# Side-chain recognition in a minibinder against mitogillin

The target was the ribonuclease mitogillin from *Aspergillus fumigatus*.

Target sequence: ATWTCINQQLNPKTNKWEDKRLLYSQAKAESNSHHAPLSDGKTGSSYPHWFTNGYDGNGKLIKGRTPIKFGKADCDRPPKHSQNGMGKDDHYLLEFPTFPDGHDYKFDSKKPKEDPGPARVIYTYPNKVFCGIVAHQRGNQGDLRLCSH

Starting binder sequence: MTEEELEEVLEAVYAKMEDFLERAAVLGKASEEEKKAYIRDKKAFGSSVVDIVADLAKKGDPNGRLIYQLYIEHDSDGYDDAKDELEEKLKAQ

Computed backbone of the complex, before any changes:
Amino acid sequence: ATWTCINQQLNPKTNKWEDKRLLYSQAKAESNSHHAPLSDGKTGSSYPHWFTNGYDGNGKLIKGRTPIKFGKADCDRPPKHSQNGMGKDDHYLLEFPTFPDGHDYKFDSKKPKEDPGPARVIYTYPNKVFCGIVAHQRGNQGDLRLCSH
Amino acid sequence: MTEEELEEVLEAVYAKMEDFLERAAVLGKASEEEKKAYIRDKKAFGSSVVDIVADLAKKGDPNGRLIYQLYIEHDSDGYDDAKDELEEKLKAQ
């Protein structure tokens, strides 16, 4: 499947932010997640790591937040994220950078860290069930929003 | 930390992050002084979040990790400095 993310990017010639339609392959995003280490922020880049989706670590909704509905039970259930994220009964969502060209993010790079870009593949810990692709509103900032597909 | 205190902190953090998003939208036409102020203010904000998170982490309060996680989910550019600063503060104890 092809996923379409709308992300505002700065046009260097006009110095204006423009909506860009970025196209992602689901197969390539899934490949990115399968190649990623099973880690909660312990890599040089700190990716992958916990994606809260509006819940605290005990699955309680944070007031004022609206969880993304991915349409899969494994992705939409409230999480359990222990203090270190590696408890044997933990289940939660991970975010990892994903790119239109499908290359693997250099997760262990720190000097310099590869620019993660605006988009993330979202998948489950520990079983890596694919949930969806999300992207920031503007550049690498703003709430992550579900892309269309 | 109480639920009420957490709600107040998160509300303040999100309000500030939304303010930075709005400031970034017009930065391309901003003066050099305004661009420098944006960078300075954003770094100062990140440090203030780290102070709160470090204090909670030292007390064993899981709300520290939650605040940190919500911050980095909203601002993928600012988080490298915050991670390094947080690690340093936790080692200093």

All structures and outcomes described here were predicted by computation, and none was measured.

## 1. Methionine in place of Asp75

The binder's Asp75 lay in a loop and only grazed target Asn140 and Gln141. In the methionine variant, the predicted interaction with the target was preserved, and the starting design remained the incumbent, or best so far. Met75 made the same marginal contacts, suggesting that its nonpolar chain found little to cover.

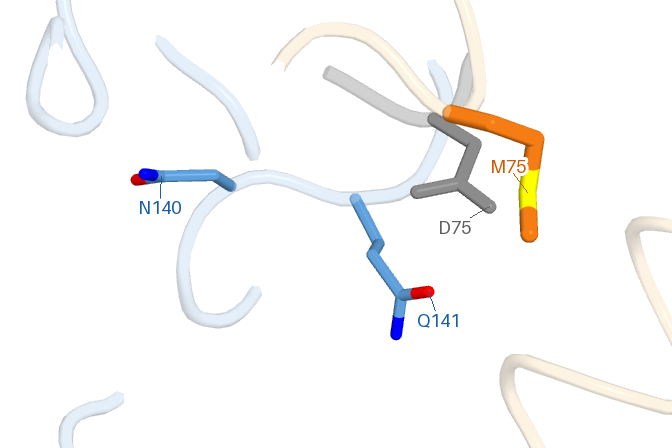
Methionine in place of Asp75 near target Asn140 and Gln141, with the old side chain gray, the new one orange and target residues blue. Throughout, dashed lines are the polar contacts of just the one model drawn; the text goes by what most predictions agree on, which may be fewer bonds.

## 2. Methionine in place of Ser76

Ser76, in the same loop, hydrogen-bonded to target Arg120 and His136 and paired its backbone with that of Asn140. Changing it to methionine impaired predicted binding, and serine stayed. Met76 lost those bonds and merely brushed target Gln141, probably because a long nonpolar chain could not occupy a site suited to a small hydroxyl.

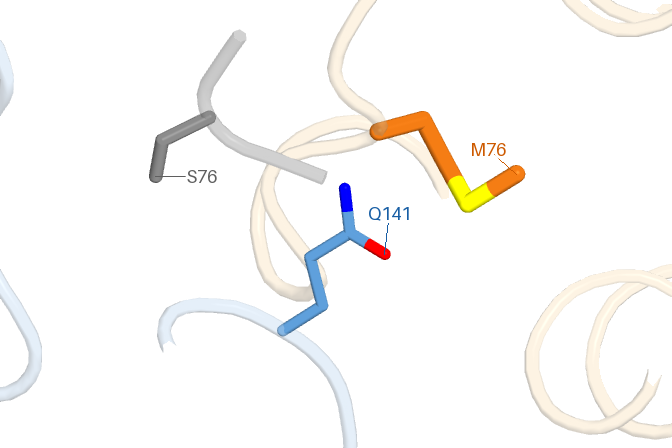
Methionine in place of Ser76 near target Gln141, with the old binder laid onto the new pose.

## 3. Leucine in place of Phe20

Phe20, on the binder's first helix, scarcely reached target Gln141. The leucine variant's predicted grip was slightly tighter than before, and it became the incumbent. Leu20 had no lasting contact with the target, so any benefit was presumably indirect. Elsewhere, binder Tyr14 gained a hydrogen bond to target Arg65, while binder Asp84 lost a salt bridge to target Lys110.

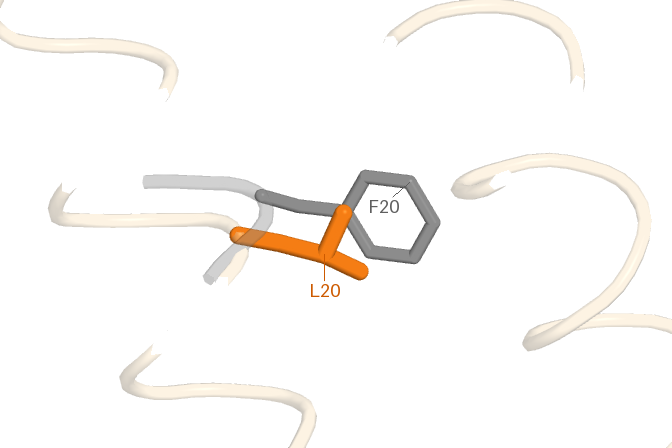
Leucine in place of Phe20, with no target residue close enough to be drawn.

## 4. Tyrosine in place of Gly60

Gly60 sat in a binder loop, in glancing contact with target Gln83. In the tyrosine variant, the predicted interaction was greatly weakened, and the mutation was dropped. The binder could no longer be placed reliably on the target. The loop may have needed glycine's conformational freedom or lacked room for a ring.

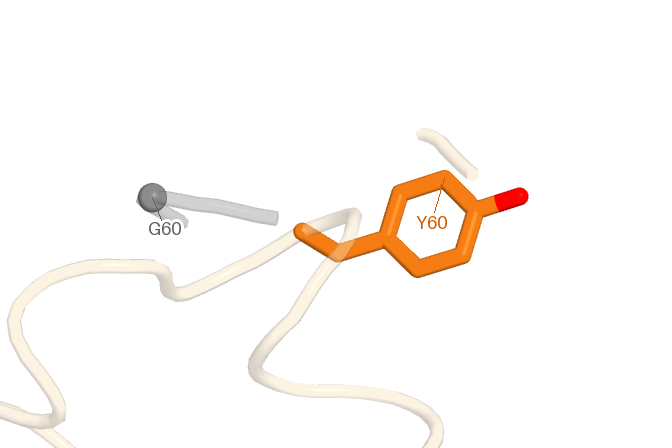
Tyrosine in place of Gly60, with the old binder laid onto the new pose.

## 5. Lysine in place of Tyr38

Tyr38, on the binder's second helix, lightly touched target Gln141. Exchanging it for lysine had no net effect on predicted binding, so the incumbent stood. Lys38 found no steady partner, and a new salt bridge between binder Glu7 and target Lys63 brought no evident advantage.

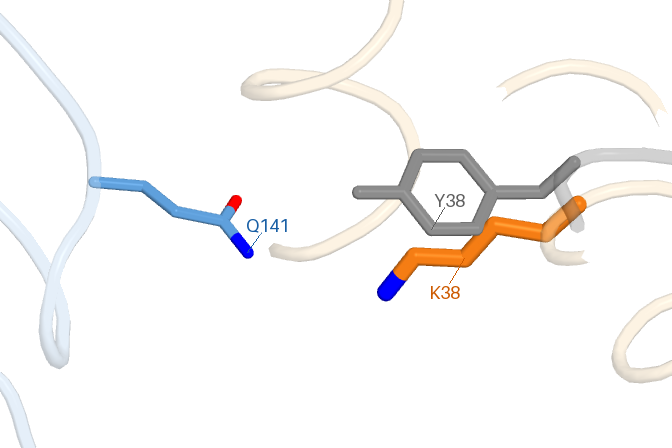
Lysine in place of Tyr38, shown with target Gln141.

## 6. Leucine in place of Ala24

Ala24, on the binder's first helix, made a backbone hydrogen bond to target Trp17. The leucine variant's modelled grip was tighter than before, and the mutation was carried forward. Leu24 kept the bond and also rested against target Trp17 and Arg138. The larger side chain probably covered indole and arginine surfaces that a methyl group could not reach.

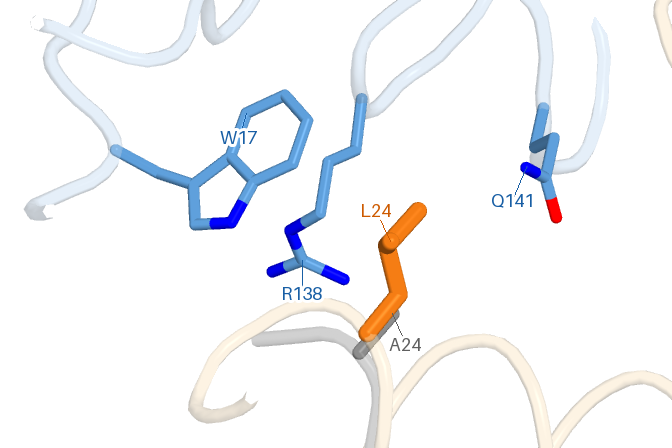
Leucine in place of Ala24, shown with target Trp17, Arg138 and Gln141.

## 7. Histidine in place of Glu73

Glu73, on the binder's third helix, lay against target Phe51 and Thr52, hydrogen-bonded to the latter's backbone and side chain, and approached the like-charged Glu95. In the histidine variant, the predicted interaction was weakened, and the incumbent was retained.

His73 hydrogen-bonded to target Glu95 but gave up the bond to the Thr52 side chain, and binder Leu70 also lost contact with that threonine. Relieving charge repulsion was apparently not enough to offset these losses.

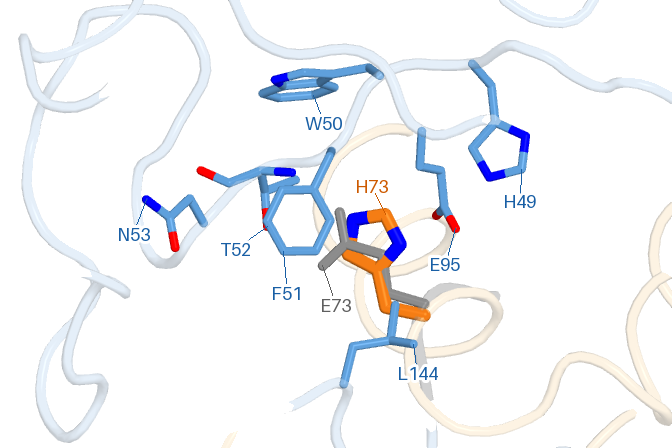
Histidine in place of Glu73, with target residues including Phe51, Thr52 and Glu95.

## 8. Tyrosine in place of Glu3

Glu3, near the start of the binder's first helix, formed a salt bridge with target Lys60. The change to tyrosine left computed binding about the same and was not kept. Tyr3 leaned against the same lysine, so ring packing may have compensated for the lost ion pair.

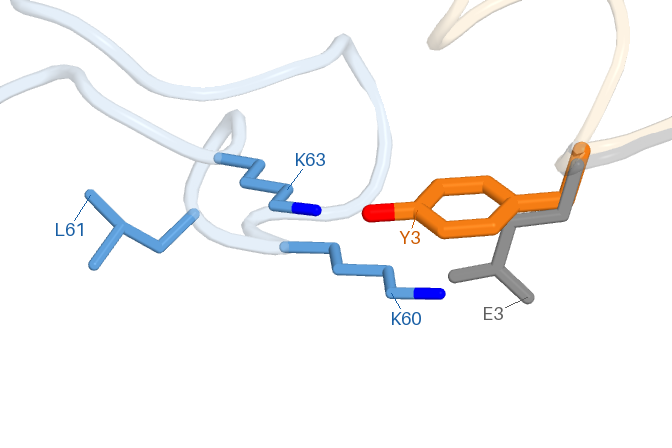
Tyrosine in place of Glu3, shown with target Lys60, Leu61 and Lys63.

## 9. Tryptophan in place of Glu22

Glu22, also on the first helix, just reached target Arg138. The tryptophan variant's predicted grip was far looser than before, and glutamate stayed. No dependable arrangement of the complex emerged, and the faint original contact did not explain so large an effect.

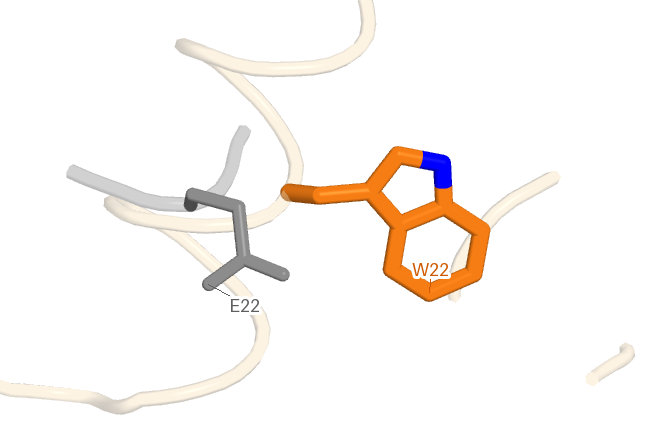
Tryptophan in place of Glu22, with the old binder laid onto the new pose.

## 10. Phenylalanine in place of Asp75

In the incumbent, the loop residue Asp75 now rested against target Gln141. In the phenylalanine variant, the modelled interaction was weakened, and the design was set aside. Phe75 only skimmed that glutamine, and binder Leu21 lost its contacts with target Arg138. Since flexible methionine had been tolerated earlier, the rigid ring may have been harder to accommodate.

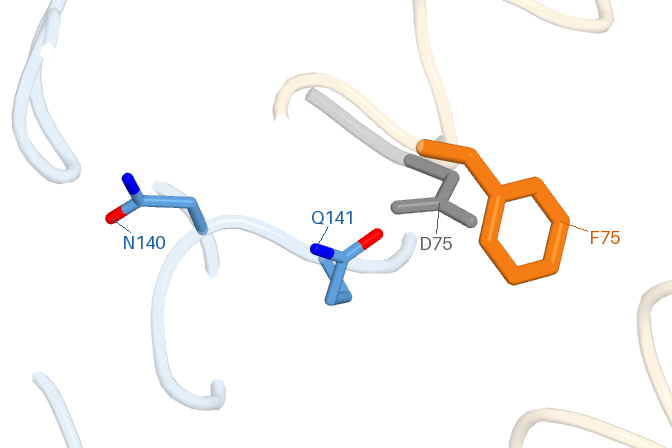
Phenylalanine in place of Asp75, shown with target Asn140 and Gln141.

## 11. Arginine in place of His74

His74, on the binder's third helix, touched target Gly142 and Asp143 and shared a backbone hydrogen bond with the glycine. Replacing it with arginine slightly impaired predicted binding, leaving the incumbent in place. Arg74 kept those contacts and formed a salt bridge with target Asp143, but the nearby positive charge of target Arg65 plausibly offset the gain.

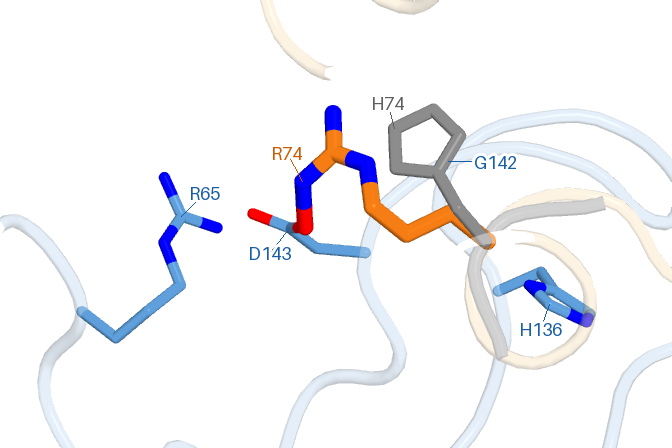
Arginine in place of His74, shown with target Arg65, His136, Gly142 and Asp143.

## 12. Aspartate in place of Ser76

The binder's loop residue Ser76 was by now hydrogen-bonded to target Tyr47, Arg120 and His136. The aspartate variant's computed grip was looser than before, so serine was retained. Asp76 kept the Tyr47 bond and gained a salt bridge to target Lys113 but, like methionine, lost Arg120 and His136. The fit of the hydroxyl seemed to matter more than an added ion pair.

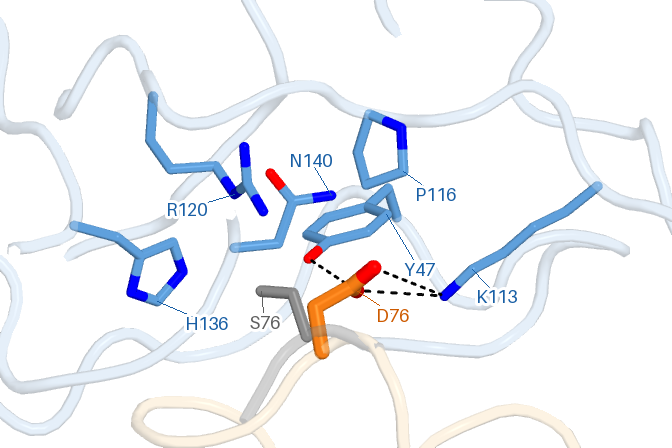
Aspartate in place of Ser76, with target residues including Tyr47, Lys113, Arg120 and His136.

## 13. Glutamine in place of Lys42

Lys42, on the binder's second helix, hydrogen-bonded to target Gln141. In the glutamine variant, the predicted interaction was preserved, and the incumbent was unchanged. Gln42 hardly met Gln141, but binder Tyr38 and Leu24 both engaged that target residue, perhaps making up the difference.

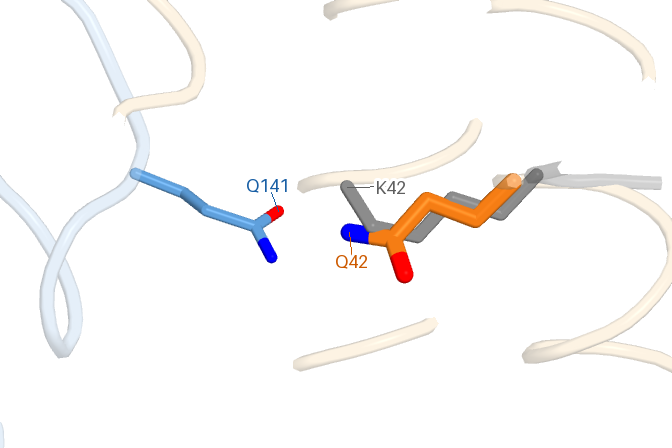
Glutamine in place of Lys42, shown with target Gln141.

## 14. Aspartate in place of Leu21

Leu21, on the binder's first helix, nestled against target Arg138, Gln141 and Gly142, with a backbone hydrogen bond to the arginine. The change to aspartate slightly enhanced predicted binding, and this design became the incumbent.

Asp21 traded those contacts for a hydrogen bond to target Gln141, which binder Leu24 and Tyr38 also engaged. This polar patch may have suited a short polar side chain, although no salt bridge to target Arg138 appeared.

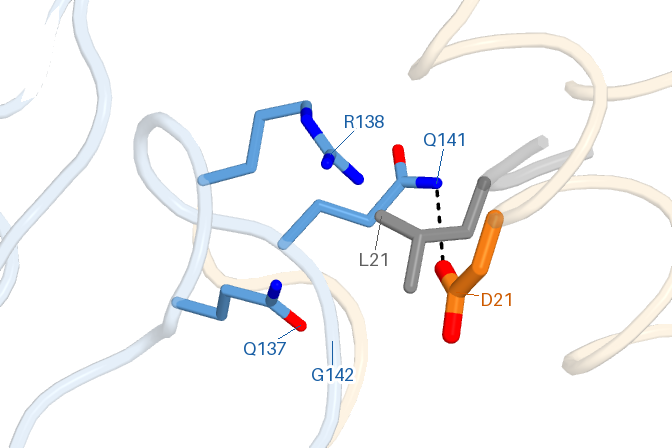
Aspartate in place of Leu21, shown with target Gln137, Arg138, Gln141 and Gly142.

## 15. Isoleucine in place of Glu73

On the binder's third helix, Glu73 still lay over target Phe51 and Thr52, bonded to the threonine and close to Glu95. The isoleucine variant's predicted grip was tighter than before, and it took over as incumbent.

Ile73 kept the packing while shedding both the hydrogen bonds and the charge conflict. Taken with the histidine result, this suggested that the site favored a compact nonpolar group, which costs less to remove from water than a carboxylate.

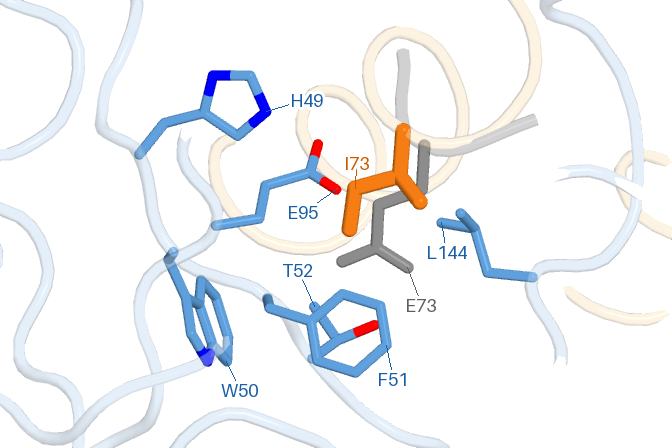
Isoleucine in place of Glu73, with target residues including Phe51, Thr52, Glu95 and Leu144.

## 16. Glutamine in place of Arg65

The binder's own Arg65, on the third helix, formed a salt bridge with target Asp40 and lay against Trp50 and His81. In the glutamine variant, the modelled interaction was preserved, and arginine stayed. Gln65 only brushed target Trp50, His81 and Gln83. The arginine's contacts may have contributed little, or new packing of binder Tyr14 and Leu70 against target Ile62 may have compensated.

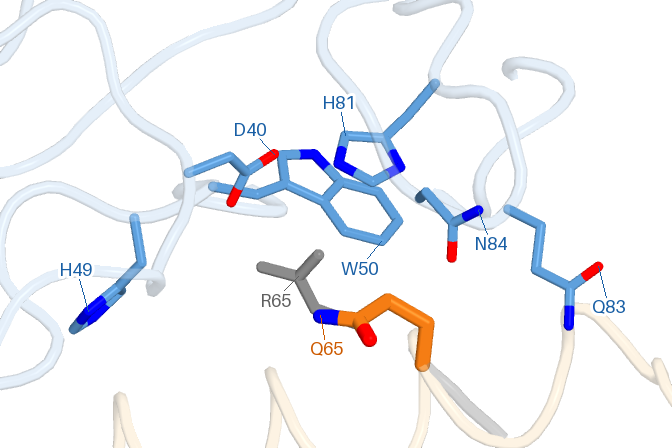
Glutamine in place of binder Arg65, with target residues including Asp40, Trp50, His81 and Gln83.

## 17. Aspartate in place of Ile73

The incumbent's Ile73 covered target Phe51 and Thr52. Changing it to aspartate severely impaired predicted binding, and the mutation was discarded. Asp73 hydrogen-bonded to target His49 but lost the packing and returned a negative charge to the vicinity of target Glu95. It probably incurred glutamate's penalty without the reach to make glutamate's contacts.

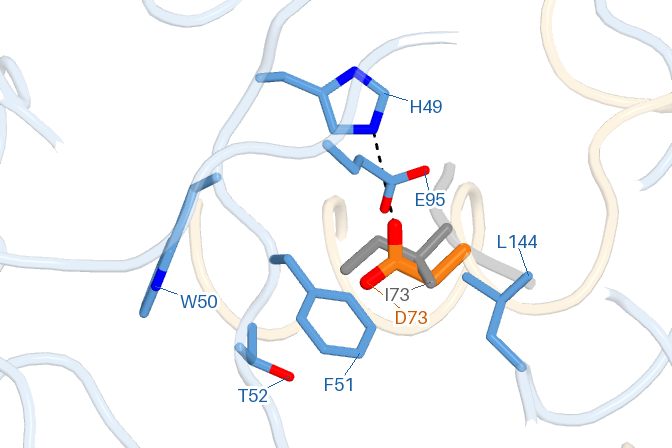
Aspartate in place of Ile73, with target residues including His49, Phe51, Thr52 and Glu95.

## 18. Arginine in place of Ile73

Arginine replaced the same isoleucine over target Phe51 and Thr52. This variant's computed grip was looser than the incumbent's, so isoleucine remained. Arg73 touched target Phe51 and Leu144 and formed a salt bridge with Asp143, but left Thr52. The ion pair apparently did not repay the cost of fitting a long, charged side chain here.

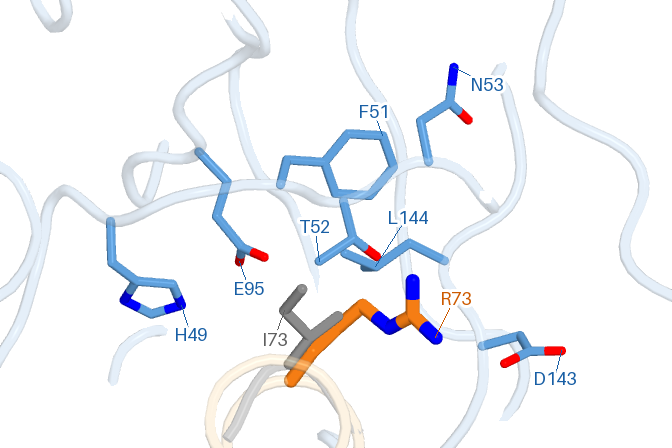
Arginine in place of Ile73, with target residues including Phe51, Thr52, Asp143 and Leu144.

## 19. Arginine in place of His74, beside Ile73

In the incumbent's third helix, His74 now touched target Gln141 and Gly142, still sharing a backbone bond with the latter. In the arginine variant, the predicted interaction was preserved, and histidine was kept. Arg74 retained the backbone bond and again paired with target Asp143 near target Arg65, so attraction and repulsion may have roughly cancelled.

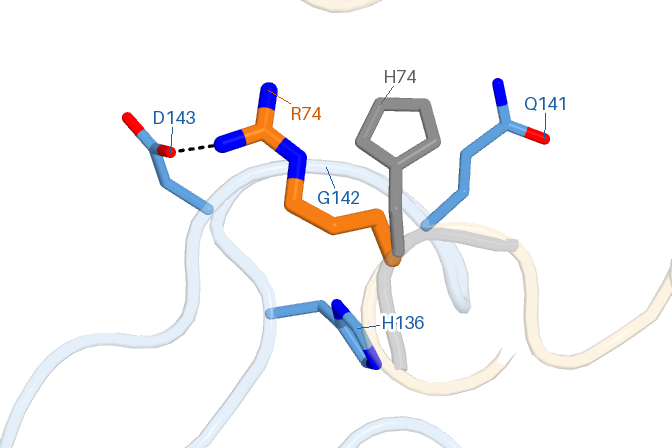
Arginine in place of His74, shown with target His136, Gln141, Gly142 and Asp143.

## The best design and the target's preferences

Design 15 was the best overall, carrying Leu20, Asp21, Leu24 and Ile73. It was predicted to bind far better than the starting design, and its interface was modelled with confidence.

Final binder sequence: MTEEELEEVLEAVYAKMEDLDERLAVLGKASEEEKKAYIRDKKAFGSSVVDIVADLAKKGDPNGRLIYQLYIIHDSDGYDDAKDELEEKLKAQ

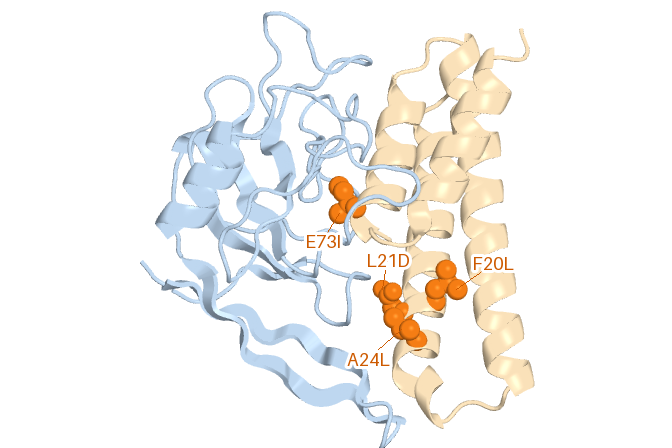
The final complex, with the target pale blue, the binder pale orange and side chains that differ from the start as orange spheres.

The predictions most clearly favored branched nonpolar side chains at two binder positions: isoleucine at 73, against target Phe51 and Thr52, and leucine at 24, against target Trp17 and Arg138. They also favored a small hydroxyl at 76, beside target Arg120 and Asn140. Leucine at 20 and aspartate at 21, the latter bonded to target Gln141, were slight preferences. Binder Leu66 and Gln69 met target Trp50, and binder Tyr79 and Lys83 met the target loop around Ser46, but these positions were never varied.

The predictions disfavored histidine or charged residues at 73, especially aspartate, as well as methionine or aspartate at 76 and the bulky aromatics tried at 22, 60 and 75. Individual substitutions at 3, 38, 42 and 65 made little difference. New salt bridges from 73, 74 or 76 never improved predicted binding, suggesting that a close fit at these sites mattered more than pairing another charge.